Substitutions in a nanobody designed against a DUF5615 protein

The target was a bacterial DUF5615 domain-containing protein.

Target sequence: MRFLADENVPSRIVSHLVETGHDVVDVKELNASRISDNEVVNLAKKQERALITFDKHFANILQYPPRETCGIIVVRIHPSIWEDVTKALDRFFKESNFDDLKGKLVVLTKKGYRISLK

Starting nanobody, numbered sequentially along the chain: QVQLQESGGGLVQAGSSLRLACAATGSGELIIAMGWYRQAPGKQRGMVAIILYLGDADYADSVKGRFTISRDNAKNTVYLQMNSLKPEDTATYYCHARLHRFEGGTKHKLDYWGQGTQVTVSS

A model of the two together, with the target as the first chain:
Amino acid sequence: MRFLADENVPSRIVSHLVETGHDVVDVKELNASRISDNEVVNLAKKQERALITFDKHFANILQYPPRETCGIIVVRIHPSIWEDVTKALDRFFKESNFDDLKGKLVVLTKKGYRISLK
Amino acid sequence: QVQLQESGGGLVQAGSSLRLACAATGSGELIIAMGWYRQAPGKQRGMVAIILYLGDADYADSVKGRFTISRDNAKNTVYLQMNSLKPEDTATYYCHARLHRFEGGTKHKLDYWGQGTQVTVSS
Repeated sequence: MRFLADENVPSRIVSHLVETGHDVVDVKELNASRISDNEVVNLAKKQERALITFDKHFANILQYPPRETCGIIVVRIHPSIWEDVTKALDRFFKESNFDDLKGKLVVLTKKGYRISLK
Repeated sequence: QVQLQESGGGLVQAGSSLRLACAATGSGELIIAMGWYRQAPGKQRGMVAIILYLGDADYADSVKGRFTISRDNAKNTVYLQMNSLKPEDTATYYCHARLHRFEGGTKHKLDYWGQGTQVTVSS
């Protein structure tokens, strides 16, 4: 899949996604300064990429309606140990078998995932 | 293959301005950084200015406040506005572009250079 990794996504997670066959643009490489949540969503849409983020604000469907996006994965794993996060991602991709995430909100937890279309 | 096409160099008097442009063609990939380097005879090629895709820029100390880098992502074009030019700015100016290419599960870092454009500043 094609992803935009928000600045809060650790580089080890980005590397894992690339190594497992995903085309990932890392926001940390596109700007040295922080960018706003709105700028991140607009960039993801413009680049036709699903957004992956640790920021729970992107799970707010009133603020970021999933239908207006190319997809959003919000990682809600605390503590965010890279092994736990990559295991959750690998499980999601293996079980869901989507071609893309357009219009979907995925919330990843240590125990599973939820998919919403609202 | 990315191709970089530079323009805007020339001979000018000290205190004058020039604007360099460099258009990148031949790539559908996102160009994460573009920039300008310069090399005077007998010197090593040195960074002048770099601009990231989202607009953060960095400058060599010798040009801060006089040069401004900008980019138009829709045209894949980088510009260098050079004001208050000095004889020591005389050099060949090279455009640089960095992109990542995703291929076969690997992200490759690729660097491309222009042919160079001469800027000569006379006293």

Nothing was assayed: the structures and all effects on binding were a model's predictions.

1. The first design changed Leu52 to Ile and Asp56 to Gly in the nanobody's CDR2, and was predicted to bind far worse than the start. Leu52 had rested against target Leu30 and Asn31, while Asp56 had hydrogen-bonded to the target loop from Asn31 to Ser33. The variant could not be placed reliably, and neither substitution could be blamed alone.

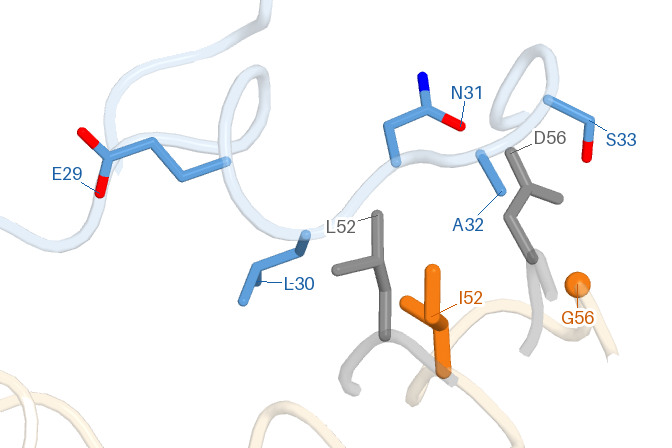
Leu52 to Ile and Asp56 to Gly beside target Glu29 through Ser33, with old side chains gray, new ones orange and target residues blue. Dashes in these pictures mark polar contacts in a single prediction; a bond that most other predictions lack is treated as absent in the text.

2. With His100 to Lys in CDR3, the nanobody was predicted to bind better, and this became the working design. The histidine's hydrogen bond to target Glu29 gave way to a salt bridge, probably favored by lysine's full positive charge. Binder Lys107 meanwhile moved its salt bridge from target Glu29 to Asp23, so each acid had its own lysine.

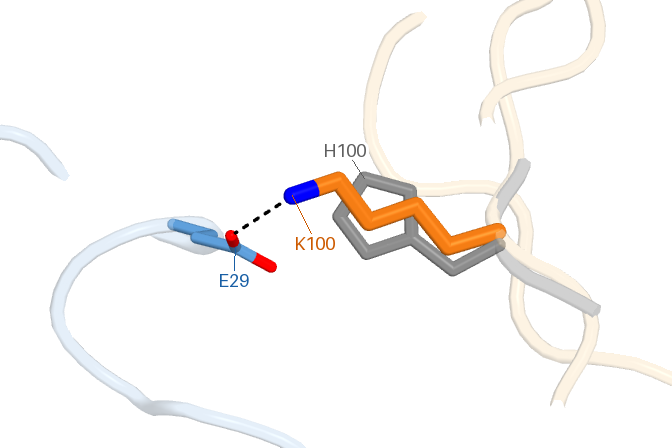
His100 to Lys beside target Glu29.

3. Tyr53 to Pro in CDR2 made binding much less likely, by the model. The tyrosine had lain against Leu30 and Leu43, both in target helices, and no reliable complex emerged without it. Proline removed the aromatic ring and may also have distorted the loop.

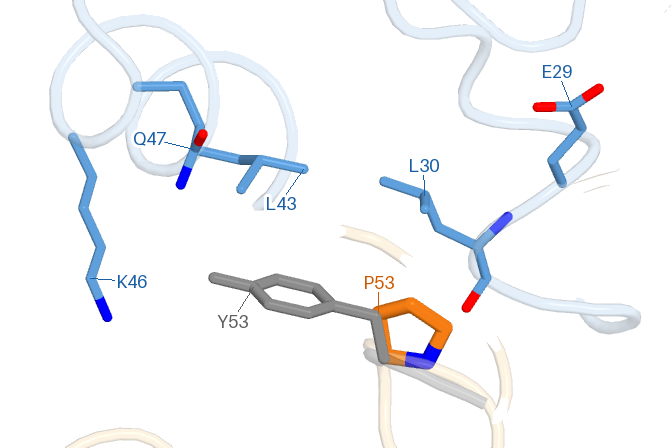
Tyr53 to Pro, overlaid on the earlier design's pose, near target Leu30, Leu43 and Gln47.

4. Changing Lys107 to Ile in CDR3 was expected to reduce affinity. Isoleucine kept the contact with target Val18 but lost the salt bridge to Asp23 and the hydrogen bond to the Val24 backbone. Nonpolar contact alone apparently could not replace the amino group.

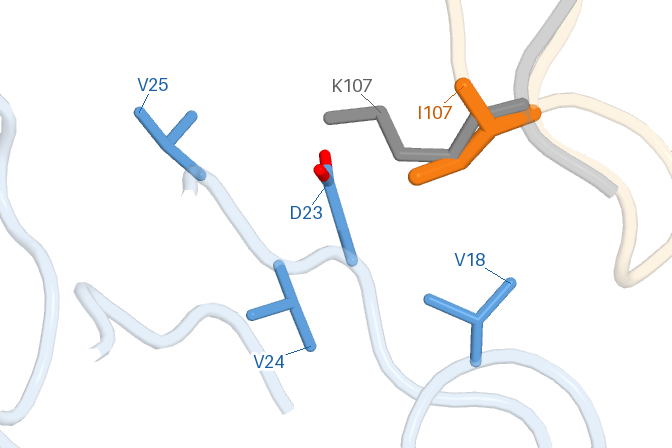
Lys107 to Ile among target Val18, Asp23, Val24 and Val25.

5. Thr106 to Ile in CDR3 left predicted binding about the same and was not kept. Both side chains only grazed target Val18, so the added hydrophobic surface probably had little to cover.

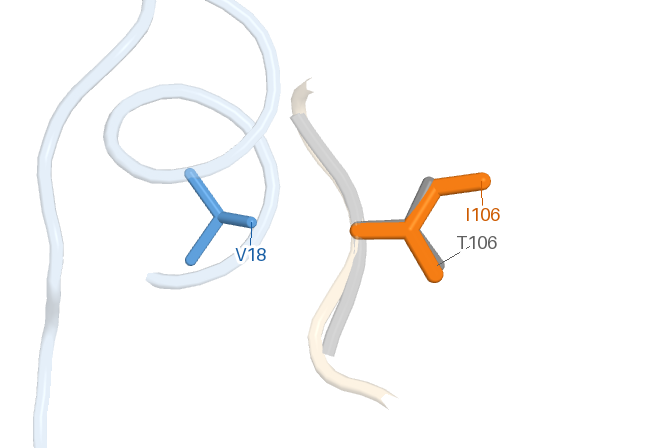
Thr106 to Ile near target Val18.

6. Leu54 to Phe in CDR2 was expected to enhance affinity and joined the working design. Phenylalanine preserved the backbone hydrogen bond to target Leu30 and the contacts with Leu30, Asn31, Ile35 and Leu43, and also reached Glu39. The larger ring seemed to fill this partly hydrophobic patch more fully. Among the shifts nearby, binder Leu30 met target Leu43, and binder Tyr53 gained a backbone hydrogen bond to target Leu30.

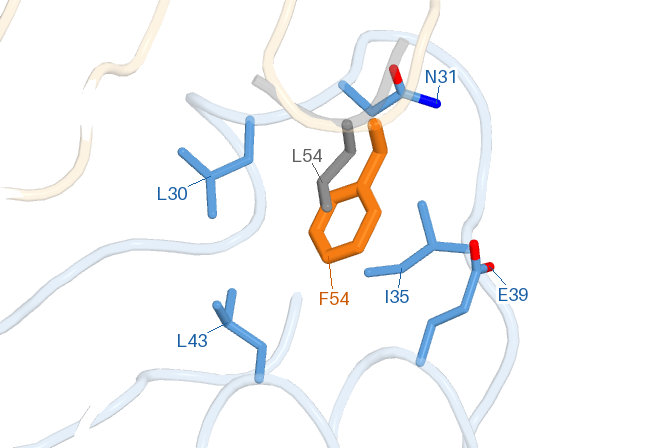
Leu54 to Phe among target Leu30, Asn31, Ile35, Glu39 and Leu43.

7. The design carrying Tyr53 to Trp was predicted to bind much worse. Whereas tyrosine had fitted against target Leu30 and Leu43, the model now found no convincing arrangement. An aromatic ring was evidently not enough, perhaps because the indole was too bulky.

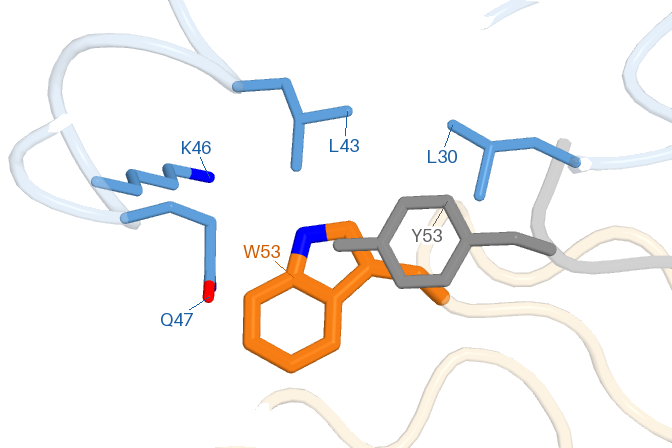
Tyr53 to Trp near target Leu30, Leu43, Lys46 and Gln47.

8. Together, Phe102 to Ala and Gly105 to Ala in CDR3 left the nanobody far less likely to bind, by the model. Phe102 had covered target Val18, Gly21, His22 and Asp23, while Gly105 had only brushed Val18 and Glu19. Neither alanine held a lasting contact, and binder Lys107 lost its salt bridge. Removing the ring was the likelier cause, though it was not tested alone.

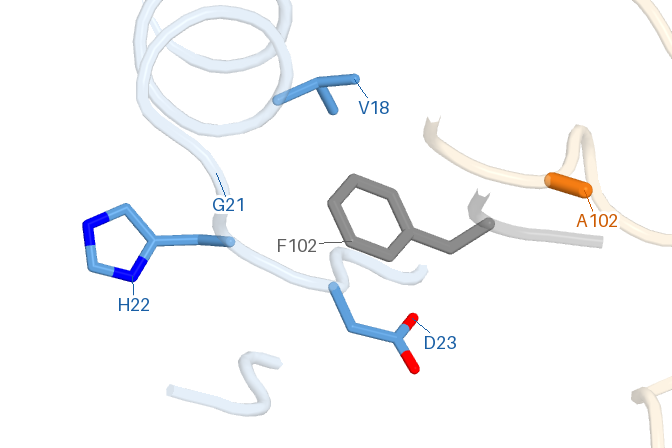
Phe102 to Ala beside target Val18, Gly21, His22 and Asp23.

9. Pairing Asp56 to Ser in CDR2 with Thr106 to Lys in CDR3 gave better predicted binding, and both entered the working design. Serine kept hydrogen bonds to target Asn31 and the Ala32 backbone, lost those to Ser33, and settled against Ala32. Lys106, like threonine, hardly reached target Val18. A small neutral side chain may have suited the target loop, but the contacts did not establish which substitution helped.

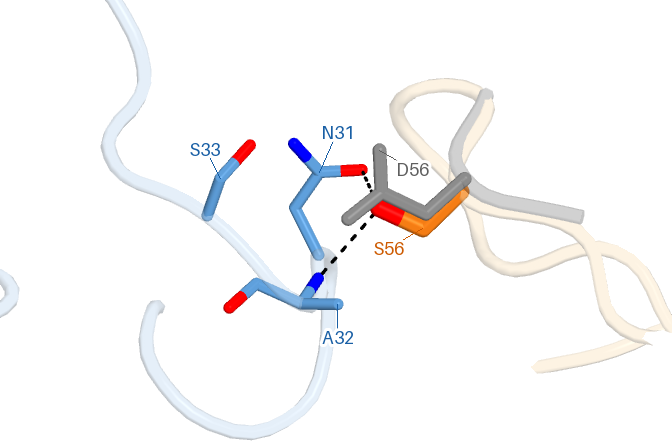
Asp56 to Ser beside target Asn31, Ala32 and Ser33.

10. Leu52 to Gly was expected to reduce affinity sharply. Leucine's packing against target Leu30 and Asn31 dwindled to a glancing touch. In CDR1, binder Leu30 and Ile32 also lost contact with target Leu43 and Glu29, respectively, suggesting that Leu52 helped seat the neighboring loop.

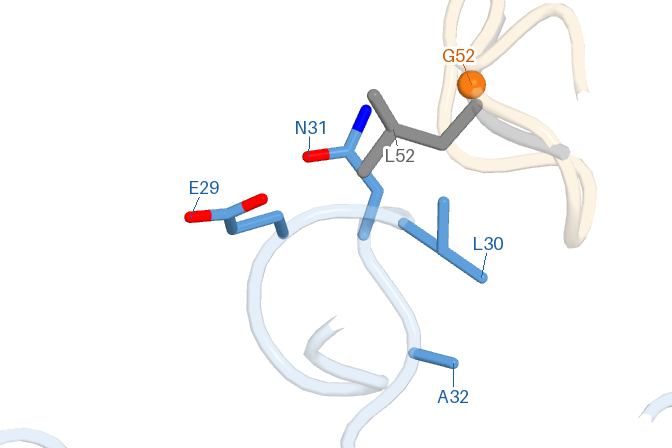
Leu52 to Gly near target Glu29, Leu30, Asn31 and Ala32.

11. After Tyr53 to Asp, the model judged binding far less likely. It gave no dependable complex to inspect, but a short, charged side chain was presumably a poor partner for target Leu30 and Leu43, which the tyrosine had covered.

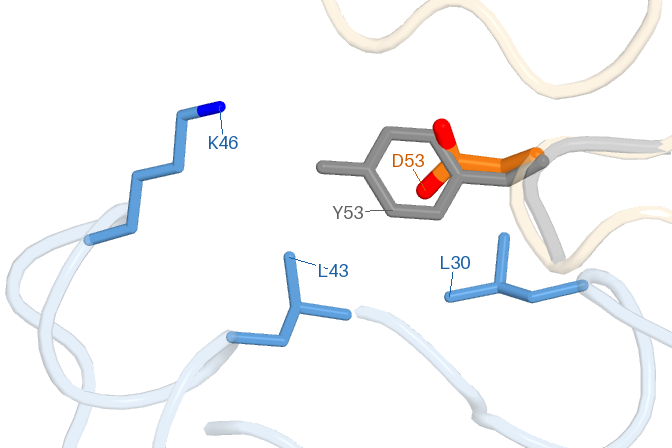
Tyr53 to Asp, overlaid on the earlier design's pose, near target Leu30, Leu43 and Lys46.

12. Substituting Lys107 to Trp produced a design predicted to bind much worse. The indole spread over target Val18, Asp23, Val24 and Val25, but the salt bridge to Asp23 and the hydrogen bond to the Val24 backbone disappeared, along with some CDR1 packing. Broader contact apparently did not repay those losses.

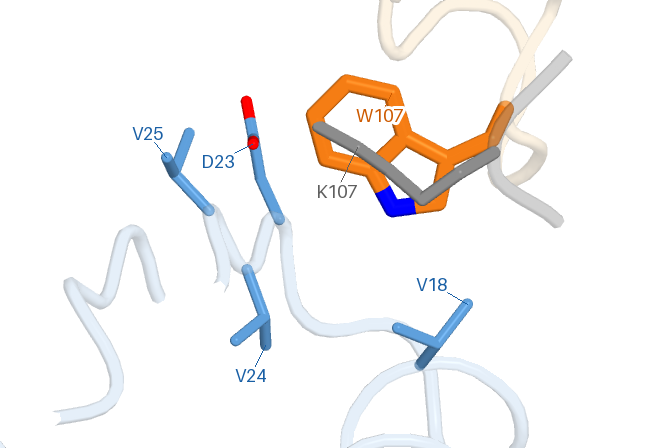
Lys107 to Trp among target Val18, Asp23, Val24 and Val25.

13. Reverting Lys100 to His was expected to lower affinity. The salt bridge to target Glu29 became a hydrogen bond again, and binder Lys107 swung back from target Asp23 to Glu29. This mirrored design 2 and supported the idea of one lysine for each acid.

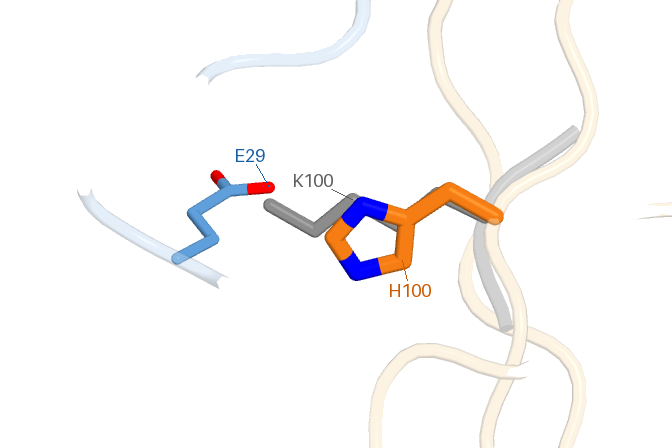
Lys100 to His beside target Glu29.

14. A design combining Ser56 to Ala with Gly105 to Met was much less likely to bind, by the model, and its position on the target was uncertain. Alanine lacked a hydroxyl to offer target Asn31 and Ala32, while methionine added bulk where glycine had skimmed Val18 and Glu19. Either or both could have been responsible.

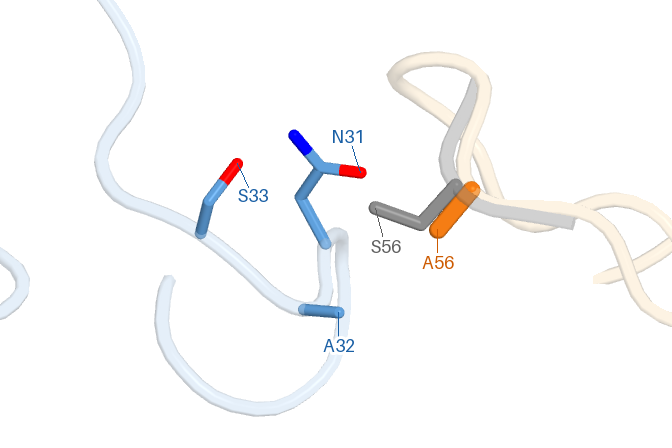
Ser56 to Ala beside target Asn31, Ala32 and Ser33.

15. Phe54 to Tyr was expected to reduce affinity greatly. Tyrosine kept the same target neighbors and the backbone hydrogen bond to target Leu30, so the contacts did not explain the result. One possibility was the cost of burying a hydroxyl without a good partner.

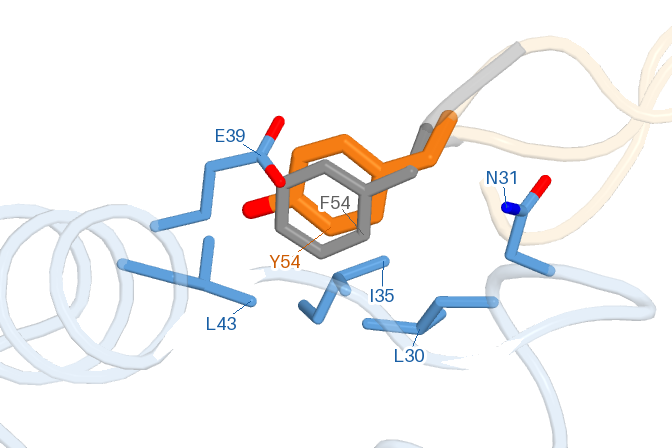
Phe54 to Tyr among target Leu30, Asn31, Ile35, Glu39 and Leu43.

16. With Glu29 to Pro in CDR1 and Ser56 to Asp in CDR2, the nanobody was predicted to bind worse. Proline removed a negative charge near target Asp23 but made no stable contact, and aspartate regained hydrogen bonds to target Ser33 while giving up packing on Ala32. Binder Lys107 also lost its salt bridge, which may have outweighed any relief of repulsion. The two substitutions' effects could not be separated.

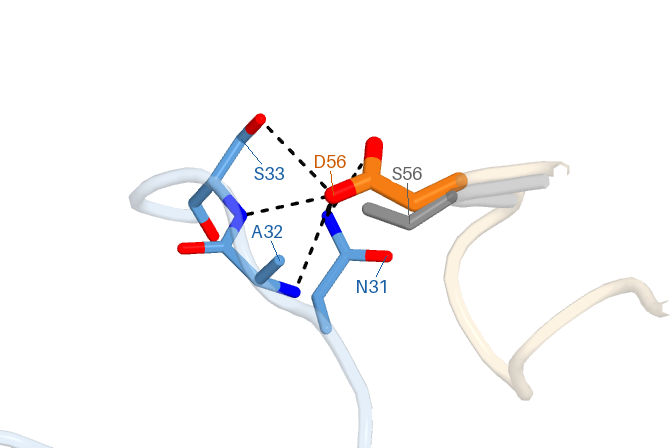
Ser56 to Asp beside target Asn31, Ala32 and Ser33.

17. Lys107 to Tyr led to far worse predicted binding. Tyrosine still touched target Val18 and hydrogen-bonded to both Asp23 and the Val24 backbone, but it could not form the salt bridge, and some CDR1 packing was lost. Taken with isoleucine and tryptophan, this suggested that the site favored a positive charge and tolerated rings especially poorly.

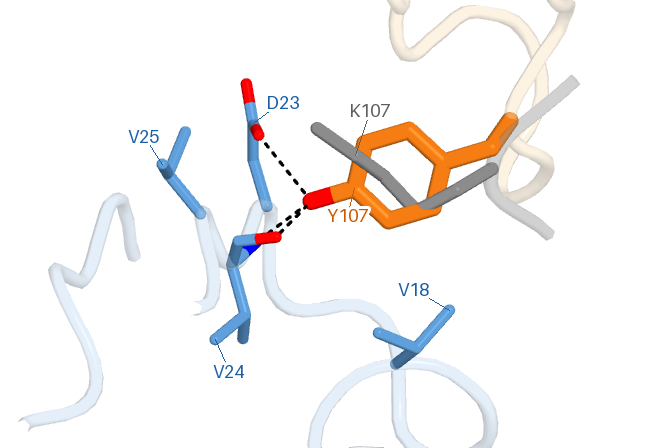
Lys107 to Tyr among target Val18, Asp23, Val24 and Val25.

The best overall was design 9, which carried Leu54 to Phe, Asp56 to Ser, His100 to Lys and Thr106 to Lys, and was predicted to bind far better than the start, with a confidently modelled interface.

Final sequence: QVQLQESGGGLVQAGSSLRLACAATGSGELIIAMGWYRQAPGKQRGMVAIILYFGSADYADSVKGRFTISRDNAKNTVYLQMNSLKPEDTATYYCHARLKRFEGGKKHKLDYWGQGTQVTVSS

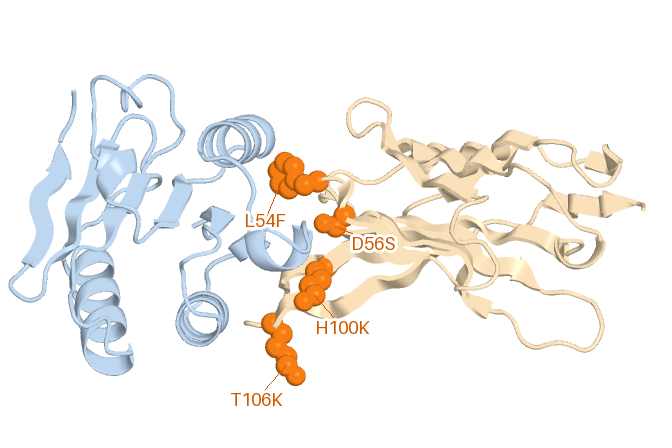
The whole final complex, with the target pale blue, the binder pale orange and side chains that differ from the start as orange spheres.

Against this target, the predictions favored closely fitted hydrophobic and aromatic side chains over target Leu30, Ile35 and Leu43. The binder supplied these through Leu52, Tyr53 and Phe54, supported by its own Leu30 and Ile32, with backbone hydrogen bonds from positions 53 and 54. At binder position 56, a small hydrogen-bonding side chain appeared to suit target Asn31 and Ala32, though that position was never changed alone.

In CDR3, the predictions favored lysines at 100 and 107 to pair with target Glu29 and Asp23, and probably a ring at 102 over target Val18 and Gly21 through Asp23. Binder position 106 looked tolerant. The changes to avoid, by the model, were stripping the side chain from Leu52, replacing Tyr53 with proline, an acid or a larger ring, adding a hydroxyl to Phe54, and trading the charge of Lys107 for hydrophobic bulk.